Tuning a nanobody against a DNA polymerase beta-like domain

The target is the DNA polymerase beta-like N-terminal domain-containing protein from the Microgenomates group.

Target sequence: MSNSEIARLLRNVAAAYTVKDEQKFHFQIIAYQRAADSIEHATSEVKDLWKEGKLDALAGIGPSIKSHLDELFKTGRVRHFDWVTRGLPASMFKLLEIPTFGPKKAYKLAIEFNLKNAQSVVGDLEKIAKSGRIATLEGFGEKSEQDIVRAIAEYKQGLAKITRMVLPYAYEIASKMVSYLKKSPGVRQVFPLGSLRRMVATVGDIDIAVASSDPKSVIEYFVNYPAATRVKR

Starting nanobody, numbered sequentially along the chain: QVQLQESGGGLVQAGGSLRLSCAASGYTFSGSVSGWYRQAPGKEREFVAAILGDVVIDYADSVKGRFTISRDNAKNTVYLQMNSLKPEDTAVYYCAALRGLLTGDLYWGQGTQVTVSS

Here is the predicted structure of the unmutated complex.
Amino acid sequence: MSNSEIARLLRNVAAAYTVKDEQKFHFQIIAYQRAADSIEHATSEVKDLWKEGKLDALAGIGPSIKSHLDELFKTGRVRHFDWVTRGLPASMFKLLEIPTFGPKKAYKLAIEFNLKNAQSVVGDLEKIAKSGRIATLEGFGEKSEQDIVRAIAEYKQGLAKITRMVLPYAYEIASKMVSYLKKSPGVRQVFPLGSLRRMVATVGDIDIAVASSDPKSVIEYFVNYPAATRVKR
Amino acid sequence: QVQLQESGGGLVQAGGSLRLSCAASGYTFSGSVSGWYRQAPGKEREFVAAILGDVVIDYADSVKGRFTISRDNAKNTVYLQMNSLKPEDTAVYYCAALRGLLTGDLYWGQGTQVTVSS
């Protein structure tokens, strides 16, 4: 299980607490969100840290979450996470992948339109939004419905770009960019993320993580990349 | 046996300031989520502010920009600086600390009354 997969799991737990009772569980929500952020931005694979007994090296992760990670790596599941998410529609967690979708919005839309299938939920919600049915809900209007349509379209477009790039070609480009960025002053580590890290057959965009003490100089070095013909910040 | 002791509550005029303190025994704030809730008469207890580590700080929308949470690890104490107080801030303020994620429970202080007169 990759760092990104673990971070998503922890964010889903935080989302489940939010839907259950945001006021009552606010501290748990903070703890899981912080742990997800720490894991997402960790420079080492969390599984390797676990094997070495070094989970304590992860900032922002308390003893209870470390215990849950231990259970996850030993058994492949965490009983507490199953308990927290029980009774919530699995489809809401898929909707959380769409930027700007928070737990309460995702939950309300899944419940109001009886969206139970996580595999189809994004497409189902898009059809509902384009038919104007979301704008009639309490707390929504025409503008928020338009924002939802746009967010879904952008989400789907991002996925399509990832699936169209052929993996060997994407690796060649990423390798050249990684080599270029490693020459930047202040850069400590550069490595590919996303679909390149998982070795999927096609890649839509190239995601590269850079560990640096001086992010501004790295950005300036990147915009001077010889193959760059247009830079957008 | 964990004990959280609040202090610093009292009566203050609107626009005034108070600083609440929460000292812990049998519990160490540094590495866990801690902070403040409040309960106005006839209302449910509501989140006010939380701190985890030195940089993870969160506030209820109603207090953003007016309240500041901080922690002194050497004194094992959490503070709530409350500025520009309004009558709607009148409540019993409770120190709270995360007990454990498996139980979903918090440790609670006894509460300290804050009264903001108009």
């Amino acid at each position: 299980m990759s760092n990104s997969e673990i971070a998503r799991l922890l964010r889903n737990v935080a989302a489940a607490y939010t839907v259950k009772d945001e006021q009552k569980f606010h501290f748990q929500i903070i703890a899981y969100q912080r742990a997800a952020d720490s894991i997402e931005h960790a420079t080492s694979e969390v599984k390797d840290l676990w094997k070495e007994g070094k989970l304590d090296a992860l900032a922002g992760i308390g003893p209870s979450i470390k215990s849950h990670l231990d259970e996850l790596f030993k058994t492949g599941r965490v009983r507490h996470f199953d308990w927290v998410t029980r009774g919530l529609p699995a489809s809401m967690f898929k909707l959380l992948e769409i930027p700007t979708f928070g737990p309460k919005k995702a939950y309300k839309l899944a419940i109001e339109f009886n969206l139970k299938n996580a595999q189809s939920v994004v497409g189902d919600l898009e059809k509902i939004a384009k038919s104007g049915r979301i704008a009639t809900l309490e707390g929504f209007g025409e503008k928020s419905e338009q924002d939802i349509v746009r967010a879904i379209a952008e989400y789907k477009q991002g996925l399509a770009k990832i699936t169209r790039m052929v993996l060997p070609y994407a690796y060649e480009i990423a390798s050249k960019m990684v080599s270029y960025l490693k020459k930047s002053p202040g850069v400590r580590q550069v490595f590919p993320l996303g679909s390149l890290r998982r070795m999927v057959a096609t890649v839509g965009d190239i995601d590269i993580a850079v560990a640096s003490s001086d992010p501004k100089s790295v950005i300036e070095y990147f915009v001077n990349y010889p193959a760059a013909t247009r830079v957008k910040r | 046996q964990v004990q959280l002791q609040e202090s610093g509550g009292g009566l203050v005029q609107a626009g005034g300031s108070l600083r609440l303190s929460c000292a812990a025994s049998g519990y160490t704030f540094s590495g866990s989520v801690s902070g403040w809730y409040r309960q106005a008469p006839g209302k449910e207890r509501e989140f006010v502010a939380a701190i985890l580590g030195d940089v993870v700080i969160d506030y209820a929308d109603s207090v953003k920009g007016r309240f500041t949470i901080s922690r002194d690890n050497a004194k094992n104490t959490v503070y709530l600086q409350m500025n520009s107080l309004k009558p709607e801030d009148t409540a019993v303020y409770y120190c709270a600390a995360l007990r454990g994620l498996l139980t979903g429970d918090l440790y609670w202080g006894q509460g300290t009354q804050v009264t903001v007169s108009s």

Nothing here is measured in a lab: every structure and every effect on binding is a computed prediction.

We begin with A50->G in the nanobody's CDR2, where the alanine rests against the target's F27. The swap yields a binder that is predicted to grip far less firmly than the starting design. The model finds no reliable docking for it. Glycine removes a methyl group and loosens the backbone, either of which could spoil a close fit around that aromatic ring.

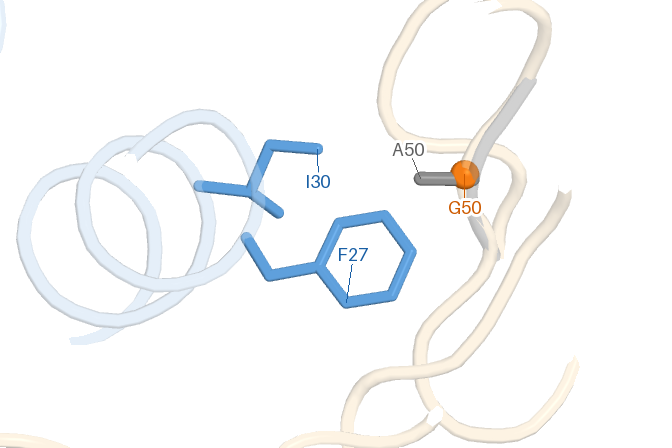
A50->G, laid onto the earlier pose, beside target F27 and I30, with the old side chain gray, the new one orange and the target blue. Dashes in these pictures mark polar contacts in a single prediction; a bond that most other predictions lack is treated as absent in the text.

V33->M changes a CDR1 valine that lies against F27 and A31 on a target helix. In the modelled complex, this variant binds much less favorably than the starting design, and its placement is uncertain. Methionine is still hydrophobic, so the likely trouble is shape: a long, flexible chain replaces a compact, branched one.

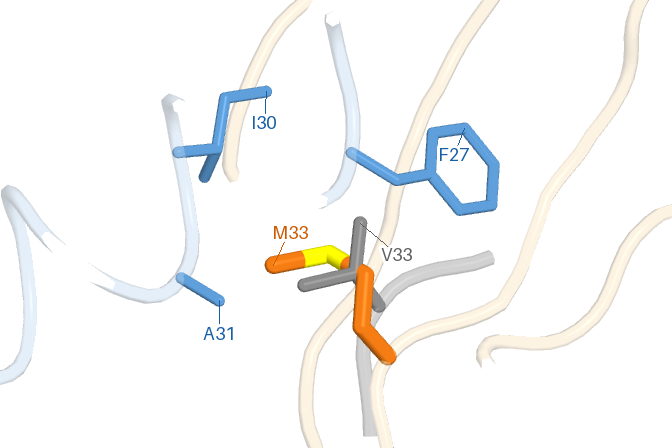
V33->M with target F27, I30 and A31.

L102->E replaces a CDR3 leucine that leans on the target's H68 and H80. Swapped into the starting design, it greatly boosts predicted binding. The glutamate makes a hydrogen bond to the target's S64. A patch of serine and histidines offers polar partners, which plausibly suit a carboxylate better than a leucine. This variant becomes the current lead.

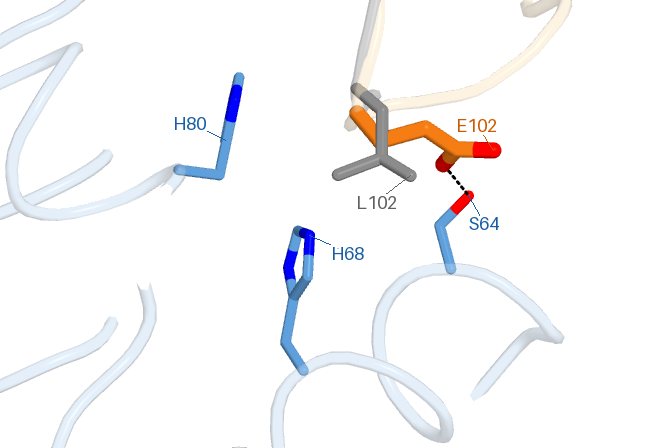
L102->E with target S64, H68 and H80.

Next comes S34->T/A96->M/E102->L. The nanobody's S34, in CDR1, only grazes target F27, A96 in CDR3 sits against that ring, and E102 bonds to S64. Relative to the current lead, this variant probably binds far worse. No dependable complex emerges. Restoring the leucine undoes the earlier gain, and the other swaps add bulk near F27, but their shares of the damage cannot be separated.

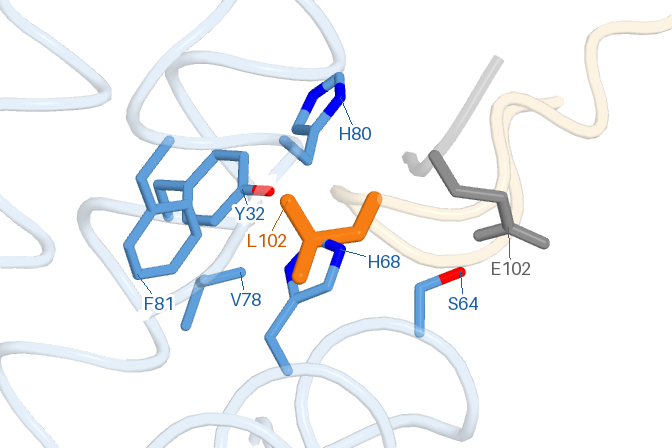
E102->L, laid onto the earlier pose, among target residues including S64, H68 and H80.

V33->S returns to the CDR1 valine, which in the current lead touches target F27, I30 and A31. The swap is a large predicted loss for binding, and the model cannot settle on a pose. Serine is too small and polar to cover that hydrophobic patch well. Taken with the methionine result, this suggests that the site cares about both size and character.

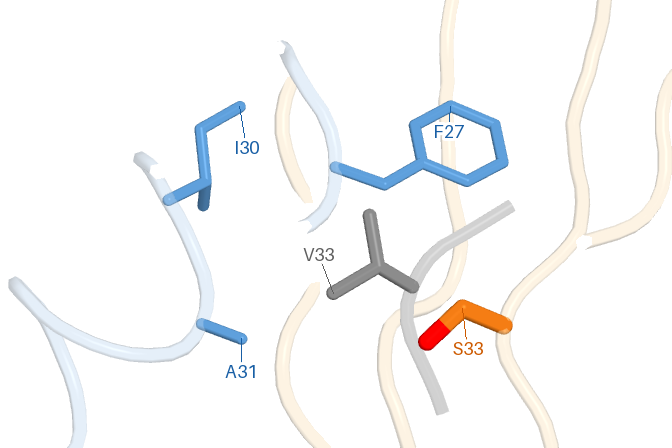
V33->S with target F27, I30 and A31.

D58->L removes a CDR2 aspartate that hydrogen-bonds to the target's H26. The resulting binder is expected to hold on much less firmly than the current lead, and it has no well-defined position on the target. Leucine has roughly the shape of aspartate but cannot accept a hydrogen bond, which points to the polar group as important.

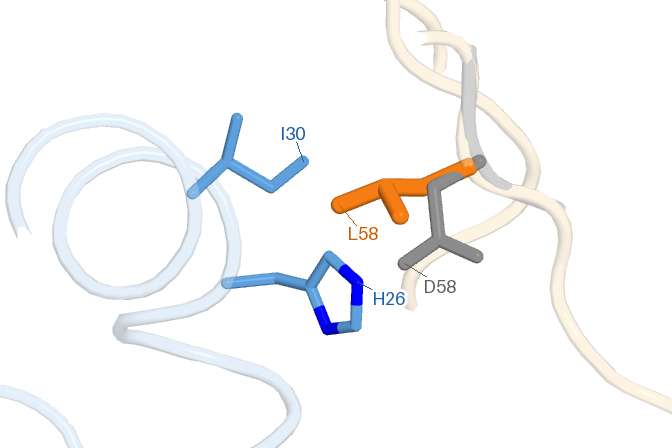
D58->L, laid onto the earlier pose, near target H26 and I30.

D58->G takes away the same H26 partner and leaves no side chain. In the modelled complex, this variant binds far less favorably than the current lead. Again the docking is unreliable. Glycine cannot crowd anything, so the missing bond is a plausible cause, perhaps along with a floppier backbone.

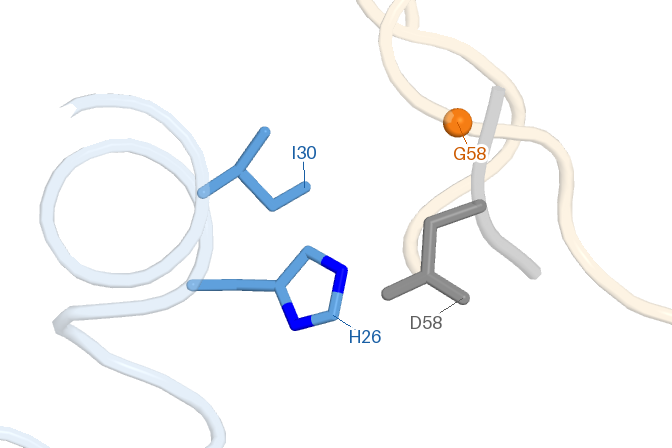
D58->G near target H26 and I30.

S34->N alters the CDR1 serine that just brushes target F27. Placed in the current lead, it severely impairs predicted binding, leaving no trustworthy pose. So light a contact does not explain the drop. The larger amide may disturb the nanobody's own packing next to V33.

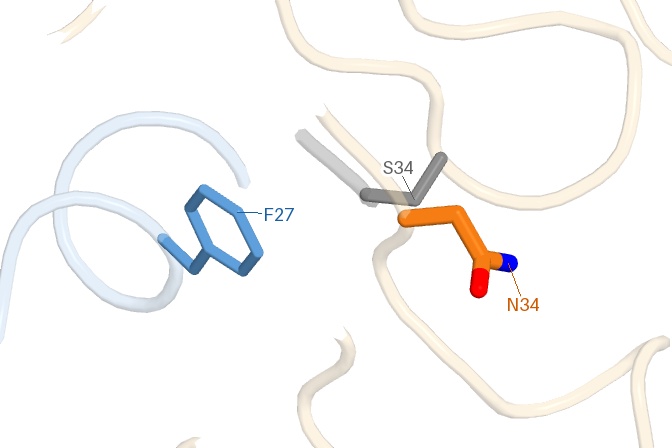
S34->N beside target F27.

L52->Q/V56->D/L98->Y changes three hydrophobic residues. In CDR2, L52 lies on target I30 and R34, and V56 on R34, while L98 in CDR3 rests on Q28. Relative to the current lead, the variant probably binds much worse.

This time there is a pose to inspect. Q52 keeps R34 but loses I30, D56 forms a salt bridge with R34, and Y98 reaches A31 as well as Q28. Meanwhile, the nanobody's L101 leaves Q28, and E102 loses its bond to S64. The tyrosine may be nudging CDR3 aside, though no swap is tested alone. An attractive salt bridge does not guarantee a better interface overall.

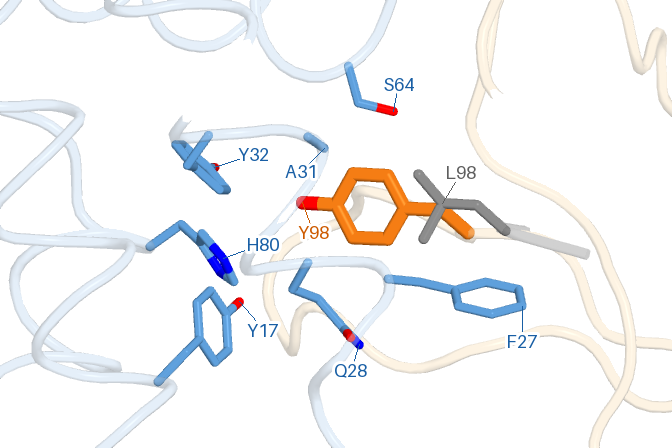
L98->Y among target residues including F27, Q28, A31 and Y32.

In V33->I/G35->W/D58->Q, the valine starts on target F27, I30 and A31, the CDR1 glycine barely meets F27, and the aspartate bonds to H26. The combination is a heavy predicted loss for binding, with no convincing placement. A tryptophan is a great deal to fit where glycine stood, but the longer side chain at 33 or the lost charge at 58 could also contribute.

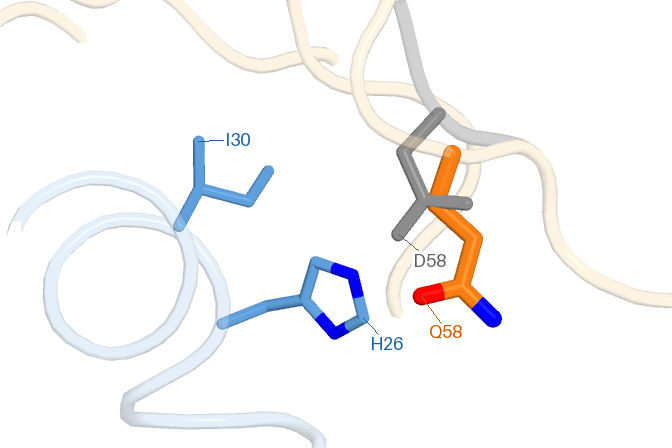
D58->Q, laid onto the earlier pose, near target H26 and I30.

G35->H changes only that glycine at the edge of target F27. It yields a binder predicted to grip far less firmly than the current lead, and the model cannot place it with confidence. The glycine's slight contact may understate its role: having no side chain, it probably leaves the room that the target's ring needs.

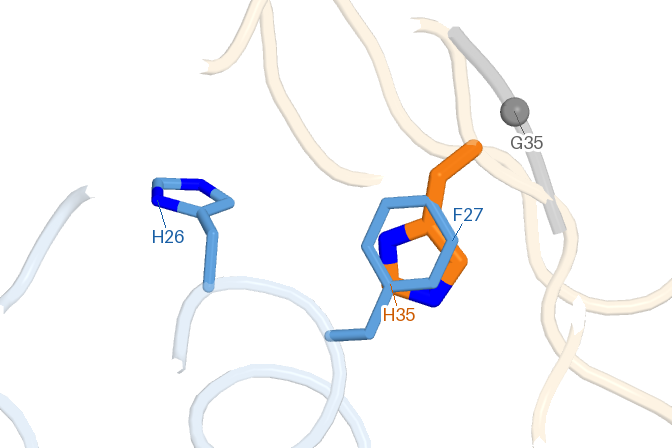
G35->H, laid onto the earlier pose, beside target H26 and F27.

V33->D/G35->D/V55->P alters the same valine and glycine near target F27, plus a CDR2 valine that grazes R34. In the modelled complex, this variant binds much less favorably than the current lead. No clear binding mode appears. Burying carboxylates against a hydrophobic patch should be costly, and proline may bend CDR2, but the result belongs to the set as a whole.

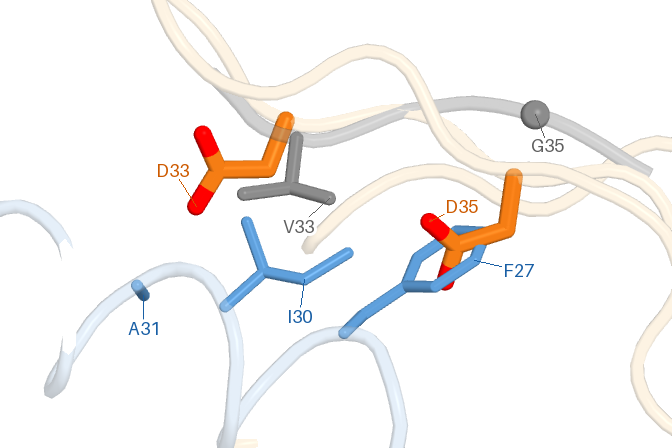
V33->D and G35->D, laid onto the earlier pose, with target F27, I30 and A31.

G104->P replaces a CDR3 glycine whose backbone hydrogen-bonds to the target's Q28. Swapped into the current lead, it boosts predicted binding. The proline settles against target F25, and the backbone of the neighboring T103 takes over the bond to Q28. E102 loses its bond to S64, so that particular link seems dispensable. Proline probably helps by adding a hydrophobic contact and stiffening the loop. The current lead now carries L102->E/G104->P.

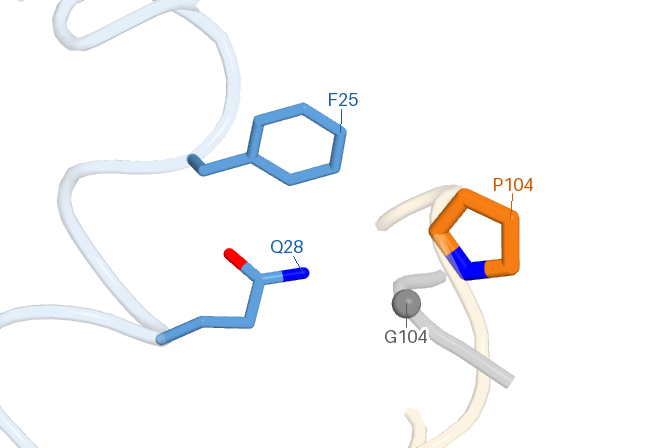
G104->P with target F25 and Q28.

D58->E lengthens the CDR2 acid that bonds to target H26 by one methylene. Relative to the current lead, it probably binds far worse. Yet the glutamate keeps the bond to H26. Elsewhere, the nanobody's P104 gains contact with K24, and L101 loses A31. The longer reach may shift how the nanobody sits, but these modest changes do not account for so large a drop.

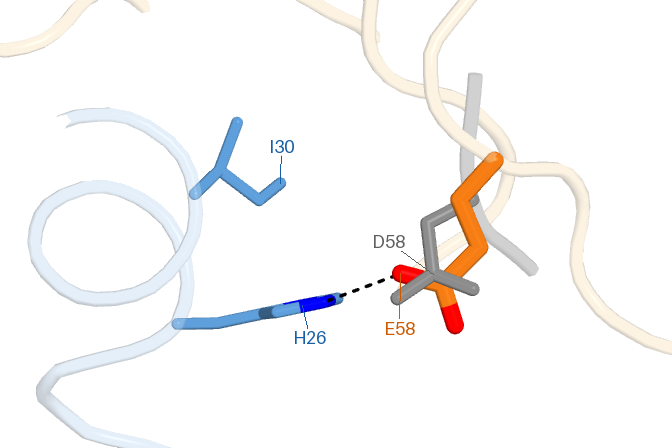
D58->E with target H26 and I30.

F29->I/D58->E/L106->K pairs that same swap with two others. The nanobody's F29, in CDR1, has no lasting contact with the target, D58 bonds to H26, and L106 in CDR3 lies on F27. Together they are a predicted gain for binding over the current lead, and all three are kept.

K106 still lies on F27 and adds a hydrogen bond to the backbone of target K24, as suits a hydrocarbon stem with a polar tip. E58 holds H26 and touches I30, while I29 stays out of the interface. The nanobody's I57 picks up R34, and D105 forms a salt bridge with K24. In exchange, V33 loses I30 and A31, and Y37 loses its bond to the backbone of Q23. Since D58->E fares badly alone, its companions apparently compensate for it or change its setting, though neither can be credited individually.

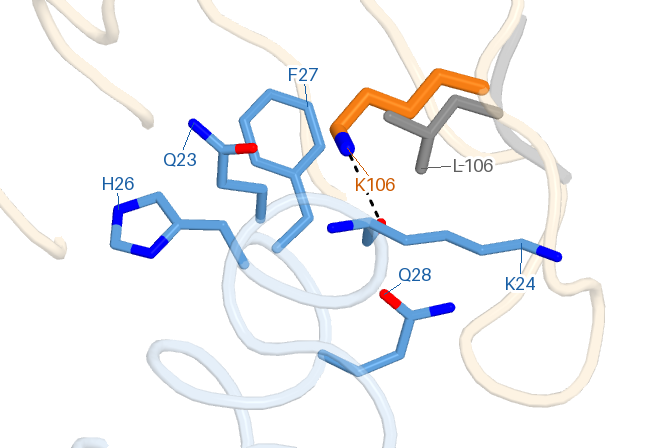
L106->K among target Q23, K24, H26, F27 and Q28.

The best design overall therefore carries F29->I/D58->E/L102->E/G104->P/L106->K. It is predicted to bind far better than the start, with a confidently modelled interface.

Final sequence: QVQLQESGGGLVQAGGSLRLSCAASGYTISGSVSGWYRQAPGKEREFVAAILGDVVIEYADSVKGRFTISRDNAKNTVYLQMNSLKPEDTAVYYCAALRGLETPDKYWGQGTQVTVSS

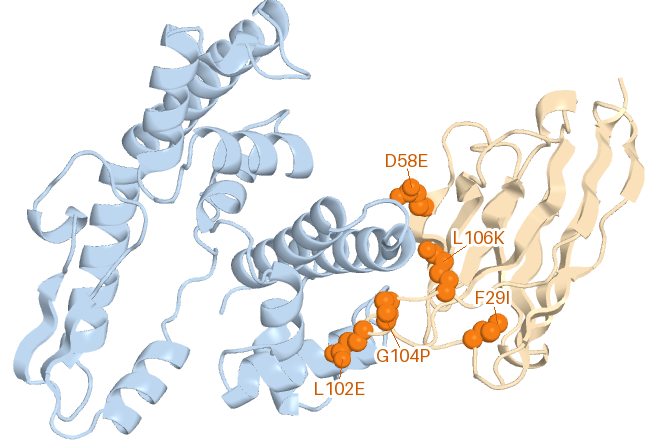
The whole final complex, with the target pale blue, the nanobody pale orange and the side chains that differ from the start as orange spheres.

The predictions favor a nanobody that closes snugly around the target's F27, using V33, Y37, F47, A50, A96, L98 and the stem of K106. They favor keeping the small residues there as they are: valine at 33, serine at 34, glycine at 35 and alanine at 50. Every variant that alters one of these is predicted to bind much worse, so added bulk, buried charge and trimming are all best avoided around that ring. Hydrophobic contacts continue along the target's surface, with the nanobody's I57 on I30, A31 and R34, and L101 against Q28, A31, Y32, S64 and I65.

Around this core, the predictions favor well-placed polar groups. Position 58 wants an acid facing target H26, with glutamate succeeding only alongside I29 and K106. Position 102 prefers glutamate to leucine near S64, H68 and H80. The rest of CDR3, where the gains cluster, does best with proline at 104, a backbone bond from T103 to target Q28, and D105 and K106 engaging the side chain and backbone of K24, respectively.